A nanobody against a HicB family antitoxin

The target was a type II toxin-antitoxin system HicB family antitoxin from Chloroflexota, possibly a single domain of the protein.

Target sequence: MPMELSLEEHLAVPYRLVMESFEDVDGEWRRRASYPELPGCTVVGDSAVDVIDELDLLREQLIQQMFESGTPVPIPRPPLRSRPPILDEARLGFVKYLLEKGAISEHENG

Starting nanobody (VHH): DVQLVESGGGLVQPGGSLRLSCAASESIASLRQIAWYRQGPGEQRELVAVIFKGRGTYYADSVKGRFTISRDNAKNMVYLLMSNLRPEDTAVYYCNRSILGPWGQGTQVTVSS

Computed backbone of the complex, before any changes:
């Protein structure tokens, strides 16, 4: 029996989130965020919070396009039943607050 | 309540260019994304391009390098500049602010040799 997901279920599939900082050609440090398990789903920008928000919006658009076109949407894990993946506005707001207050900084080490 | 109205479609020869406009009834500066879709004859609607509030963009592979999406927050406009047009670009083009949002009437683009 095939595991055919509805669009709503596909939108609830959690993907691995990767974010990194890099030095651009102008010497400024920028962020790249991606869902590597979803082809083409990558955003680059100056603000970590904006980049993650934009990445999630891009995720939704790409999933809808693949679903409507009949292209298989990657399902690396089962869809979440109770919450969307990782983008809790309260948590994103708190990270943004800490960055604005200088309580945390982004560093290039692991 | 923001309404988006498409315009700028028309008949153009292959290799030609056309600029579509998406006019907003109110400020677009706070909109997180605005996207263009298209639907060709007998085809399903497909995502063409997205522009985000943070100015990131996305393009479908079929239009990369030929189409450019832009926004002008002062004029409350989003544009799709289409270059090197091909007959397969013939479609009704729609703009919207959400993948779940209502669809407008669209604007027809016809590329005919």
């Amino acid at each position: 029996m095939p595991m055919e997901l509805s669009l709503e279920e596909h939108l609830a599939v959690p993907y691995r989130l990767v974010m990194e900082s890099f030095e651009d050609v102008d010497g400024e440090w920028r962020r790249r965020a991606s869902y590597p398990e979803l082809p083409g789903c990558t955003v680059v920008g100056d603000s970590a919070v904006d980049v993650i928000d934009e990445l999630d919006l891009l995720r939704e658009q790409l999933i809808q396009q693949m679903f409507e076109s009949g292209t298989p949407v990657p399902i690396p894990r089962p869809p979440l039943r109770s919450r969307p993946p990782i983008l809790d506005e309260a948590r994103l707001g708190f990270v943004k607050y800490l960055l604005e207050k200088g309580a945390i900084s982004e560093h290039e080490n692991g | 309540d923001v309404q988006l109205v498409e315009s700028g479609g028309g008949l153009v020869q292959p290799g030609g260019s056309l600029r579509l406009s998406c006019a907003a009834s109110e400020s677009i500066a706070s909109l997180r994304q605005i996207a263009w879709y298209r639907q060709g004859p007998g085809e399903q609607r497909e995502l063409v391009a997205v522009i985000f509030k943070g100015r990131g963009t996305y393009y479908a592979d079929s239009v990369k390098g030929r189409f450019t999406i832009s926004r002008d927050n002062a004029k409350n406009m989003v544009y799709l500049l289409m270059s090197n047009l091909r007959p397969e670009d013939t479609a009704v083009y729609y703009c919207n602010r959400s993948i779940l949002g209502p669809w407008g009437q669209g604007t027809q683009v016809t590329v005919s040799s």

Every verdict on binding here came from a prediction of the interface, and the structures too were computed, not measured. Residues are numbered sequentially along each chain, not by an antibody scheme.

The starting design sat along a helix of the target. In CDR1, R32 formed a salt bridge with target D53 and leaned on target L57, while Q33 lay against target L57 and Q61, hydrogen bonding to the latter. In CDR2, F52 covered target E54, L57 and L58, the G54 backbone bonded to target E54, and Y58 rested on target L58 and L62. I99 of CDR3 met target Q61 and Q64. The framework added hydrogen bonds from Y37 to target Q61 and from the L47 backbone to target Q65.

Trial 1. Q33L in CDR1 with G54L in CDR2 ranked lower than the starting design. The variant could not be placed reliably, so its contacts were unknown. A leucine side chain cannot form the hydrogen bond that Q33 made to target Q61, and added bulk at binder position 54 may have disturbed the backbone bond to target E54.

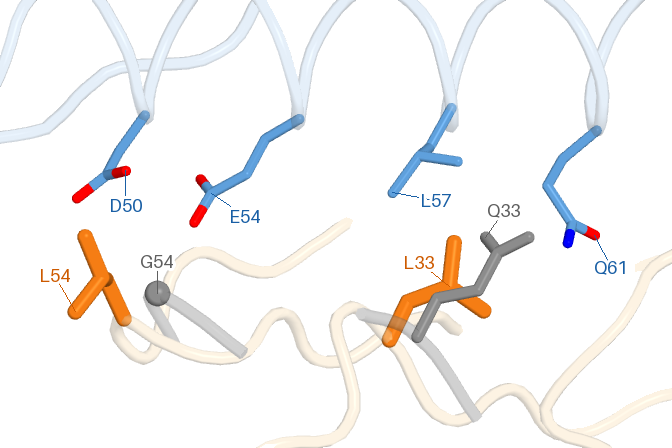
Q33L and G54L near target D50, E54, L57 and Q61, with old side chains in gray, new ones in orange and target residues in blue. These views use one predicted model apiece and draw its polar contacts as dashes; the text follows the consensus of the predictions, so the two can differ.

Trial 2. Pairing R32Y in CDR1 with Y58L in CDR2 gave a design that ranked far lower. No dependable pose emerged. Tyrosine lacks the charge that paired R32 with target D53, and leucine offers target L58 and L62 less surface than the original ring, so either mutation could have contributed.

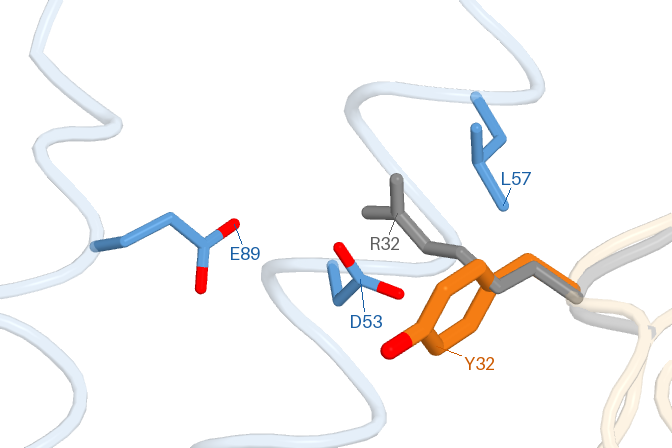
R32Y, overlaid on the earlier pose, with target D53, L57 and E89.

Trial 3. The CDR2 mutations G54A and Y58E also ranked far below the starting design. The binding geometry was left uncertain. Glutamate would have brought a charge to the nonpolar patch at target L58 and L62, a plausible penalty, though its effect could not be separated from that of the alanine.

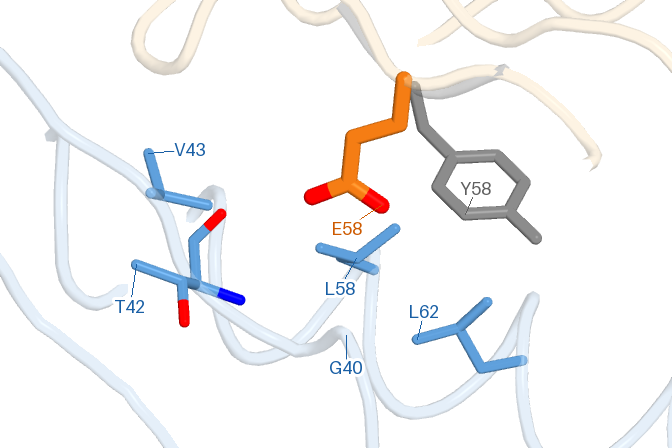
Y58E, superimposed on the earlier pose, with target T42, V43, L58 and L62.

Trial 4. With R32F in CDR1 and K53H in CDR2, the design ranked lower. Binder R32 had paired with target D53, whereas binder K53 had only grazed target E54. Removing positive charge beside these acidic residues may have hurt, but there was no trustworthy pose to confirm it.

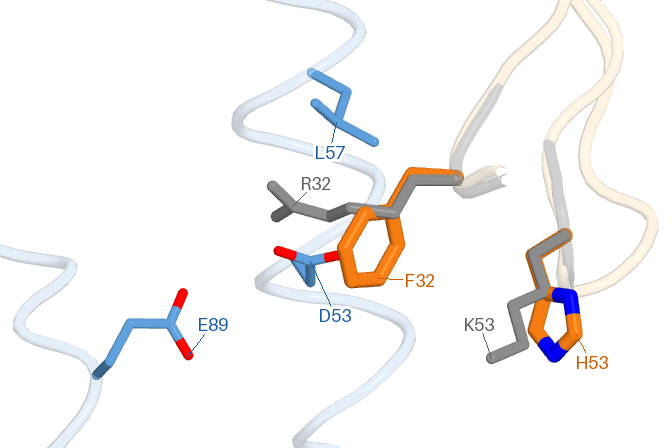
R32F and K53H, laid onto the earlier pose, with target D53, L57 and E89.

Trial 5. Q33M in CDR1 and R55G in CDR2 ranked higher, and the pair was carried forward. M33 gave up the hydrogen bond to target Q61 but still lay against target L57 and Q61, as suits a flexible, nonpolar chain. G55, like the arginine, merely brushed target E54. The pose shifted, bringing binder I99 against target Q65 and binder L100 against target Q64. This closer CDR3 fit may explain the gain, which could not be assigned to either mutation alone.

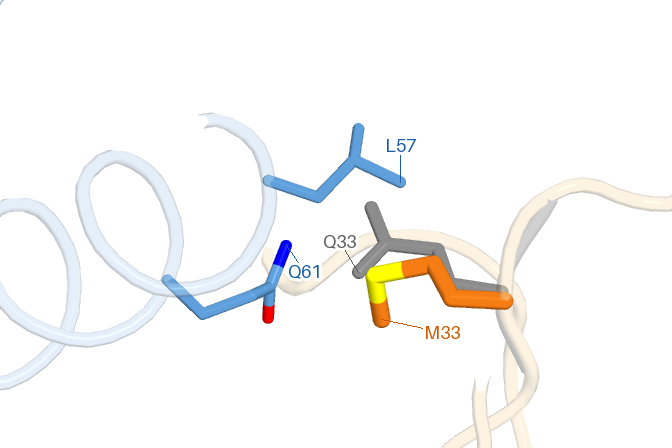
Q33M beside target L57 and Q61.

Trial 6. T57L and Y58S, neighbours in CDR2, ranked far higher and gave the new running best. Binder T57 had made no steady contact, but the new leucine formed a backbone-to-backbone hydrogen bond with target V44. S58 traded the tyrosine's packing against target L58 and L62 for a hydrogen bond to the backbone of target T42. Both new partners lay in a strand, suggesting that the mutations together let CDR2 approach its exposed edge.

Elsewhere, binder F52 reached target V43, binder Q44 bonded to target T71, and the backbone bond to target Q65 passed from binder L47 to R45. Binder R32 lost its salt bridge to target D53, and binder Y37 its bond to target Q61.

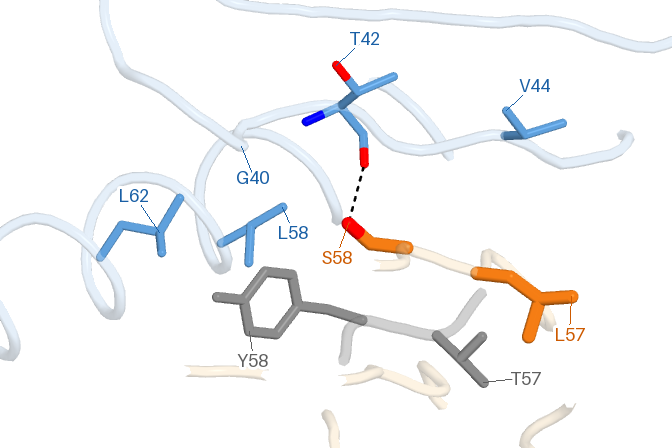
T57L and Y58S with target T42, V44, L58 and L62.

Trial 7. R32H in CDR1 with S98D in CDR3 ranked about level with the running best and was not kept. Histidine only skimmed target L57, where arginine had packed, and aspartate touched target Q61 as lightly as serine had. Neither position appeared to carry much of this interface.

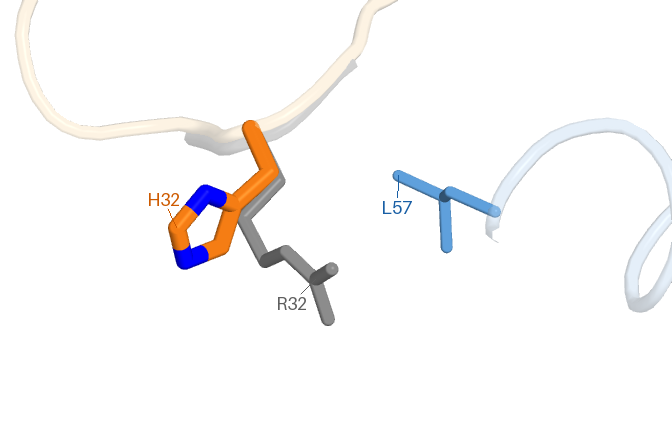
R32H next to target L57.

Trial 8. Introducing V50K and F52R into CDR2 sent the design far lower in rank. Binder F52 had lain against target V43, E54 and L57, with V50 at the fringe of target L58. The variant had no reliable placement. Long, charged side chains probably suited this largely nonpolar patch poorly, despite the nearby glutamate.

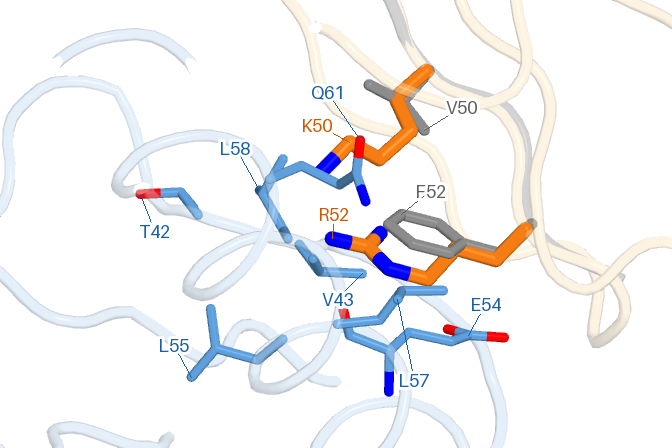
V50K and F52R, overlaid on the earlier pose, with target V43, E54, L57 and L58.

Trial 9. The CDR3 pair L100N and G101A ranked higher, and both joined the running best. L100 by then made only glancing contact with target Q64, whereas N100 hydrogen bonded to it, as one amide readily does with another. A101, like the glycine, had no steady contact, though it could have influenced the loop's shape. Binder L47 regained the backbone bond to target Q65 from binder R45, and binder Q44 lost its bond to target T71.

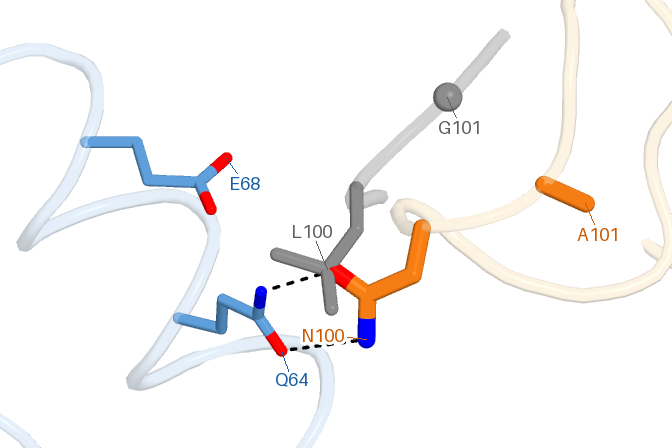
L100N and G101A with target Q64 and E68.

Trial 10. S58Y in CDR2 with N100T in CDR3 ranked far lower than the running best. The restored tyrosine lay on target L58 and L62 again, in place of the serine's bond to the target T42 backbone. The shorter T100 scarcely reached target Q64. Each mutation removed a hydrogen bond, and the recovered packing apparently did not compensate.

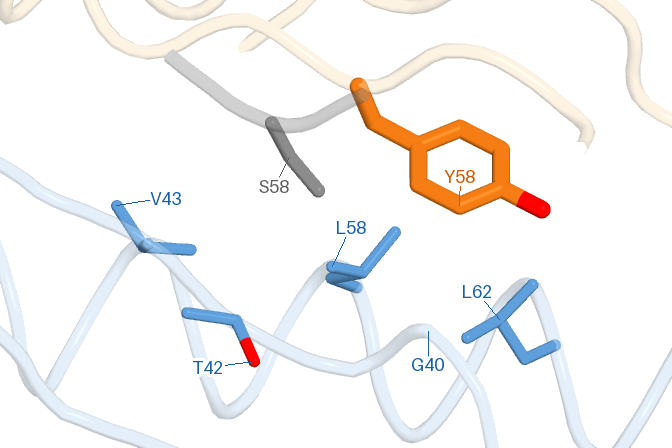
S58Y with target T42, V43, L58 and L62.

Trial 11. Combined instead with R32K in CDR1, S58Y again ranked far lower. K32 kept the contact with target L57, while Y58 exchanged the bond to target T42 for packing against target L58. Binder I99 gained packing with target Q61, but binder M33 came away from target L57 and binder L47 from target L62. The shared tyrosine was the likeliest cause of this drop and the previous one, although it was never tested alone.

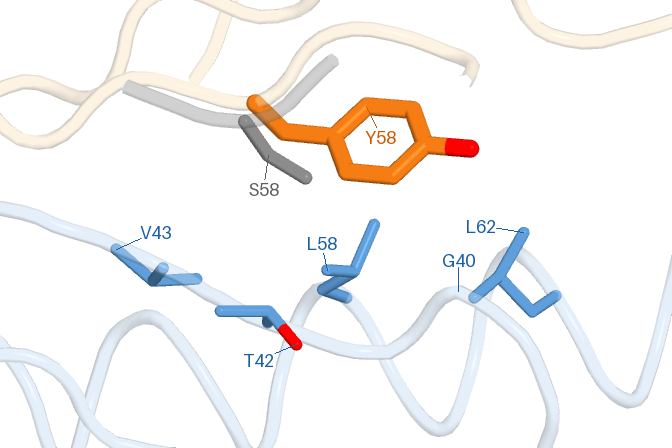
S58Y among target G40, T42, V43, L58 and L62.

Trial 12. A variant carrying G54L in CDR2 and I99L in CDR3 ranked lower. L54 touched target D50 but lost the glycine's backbone bond to target E54. L99 preserved the isoleucine's backbone bond to target Q61 and its packing against target Q64 and Q65. The visible loss was thus in CDR2, though a subtler cost from I99L remained possible.

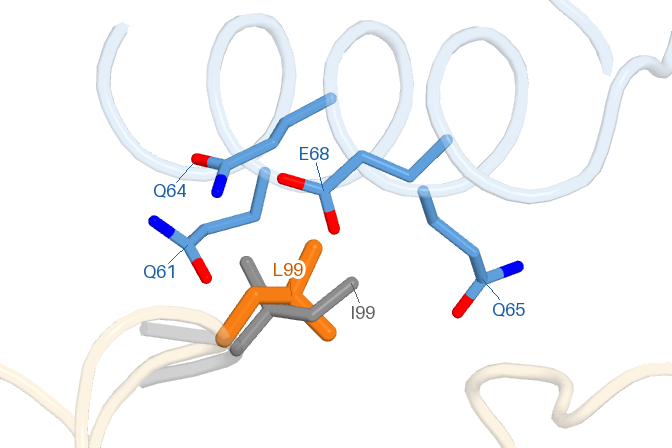
I99L with target Q61, Q64, Q65 and E68.

Trial 13. R32K in CDR1 and S98D in CDR3 left the rank essentially unchanged, and the running best stood. Lysine rested on target L57 as arginine had, and binder position 98 stayed at the margin of target Q61. This tolerance supported the inference that S58Y had caused the fall in trial 11.

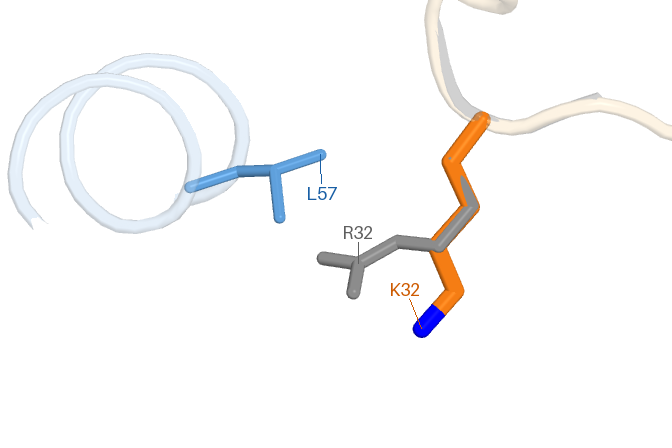
R32K beside target L57.

Trial 14. With F52L in CDR2 and I99L in CDR3, the design ranked far lower. L52 still met target V43, E54 and L57, but not target L58, which the phenylalanine reached in the running best. L99 again kept the isoleucine's contacts. The broad ring probably filled the space between strand and helix better than leucine, although the two mutations were not separated.

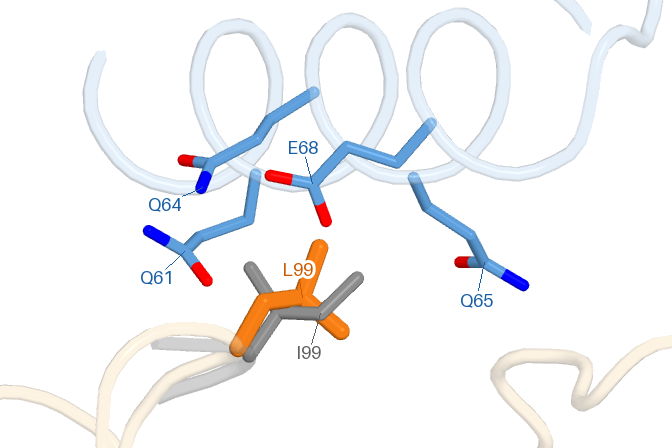
I99L alongside target Q61, Q64, Q65 and E68.

Trial 15. F52I and S58N, both in CDR2, ranked far below the running best. The complex could not be modelled with confidence. Isoleucine may have covered target V43, E54, L57 and L58 less fully than the ring, and asparagine may have been too large to reproduce the serine's bond to target T42.

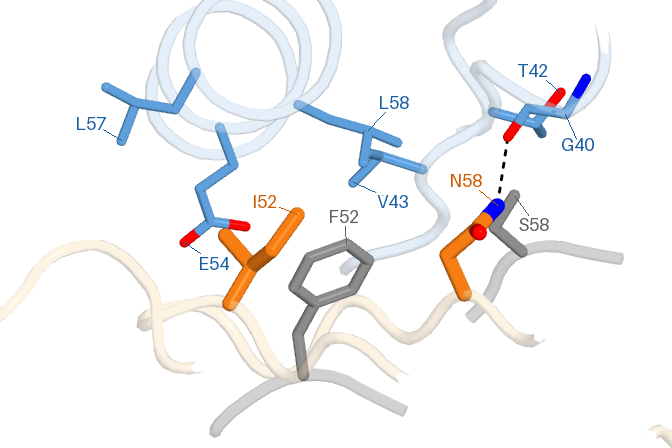
F52I and S58N with target T42, V43, E54, L57 and L58.

Trial 16. The CDR2 combination of F52L and G56E ranked far lower. No convincing pose was found. Binder G56 had bonded through its backbone to target E54, so glutamate there would have put like charges close together, perhaps compounding the loss of the F52 ring.

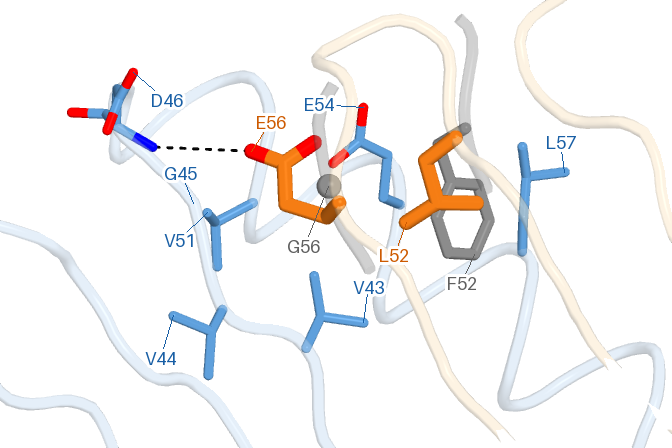
F52L and G56E with target V43, V44, D46, E54 and L57.

The best design overall came from trial 9. It carried Q33M, R55G, T57L, Y58S, L100N and G101A, ranked far higher than the start, and had a confidently predicted interface.

Final sequence: DVQLVESGGGLVQPGGSLRLSCAASESIASLRMIAWYRQGPGEQRELVAVIFKGGGLSYADSVKGRFTISRDNAKNMVYLLMSNLRPEDTAVYYCNRSINAPWGQGTQVTVSS

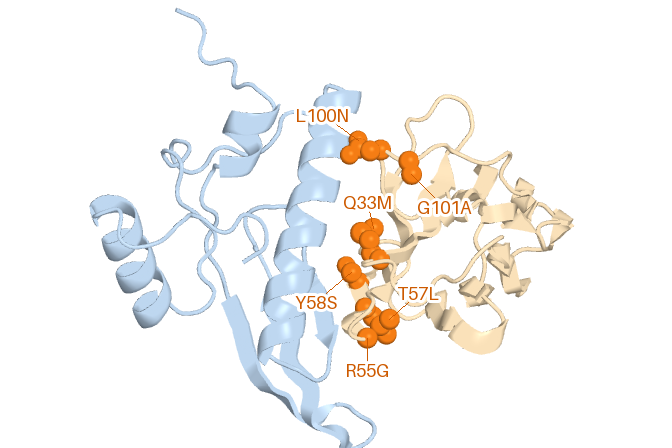
The whole final complex, with the target in pale blue, the binder in pale orange and side chains that differ from the start as orange spheres.

The predictions favored a binder whose CDR2 engaged both the target's helix and its neighbouring strand. That meant a phenylalanine ring at binder position 52 over target V43, E54, L57 and L58, and glycines at binder positions 54 and 56 offering their backbones to target E54. Binder L57 and the small, polar S58, introduced together, bonded to the backbone of target V44 and T42. Along the helix, the favored design set nonpolar M33 against target L57 and Q61, I99 against target Q61, Q64 and Q65, and framework L47 against target L62 and Q65, with the N100 amide bonding to target Q64.

Once the strand was engaged, binder position 32 tolerated lysine or histidine, and position 98 aspartate. The changes to avoid, all judged from paired mutations, lay mainly in CDR2: an aliphatic or charged replacement for F52, a return to tyrosine at 58, added side chains at 54 or 56, and a charge at 50.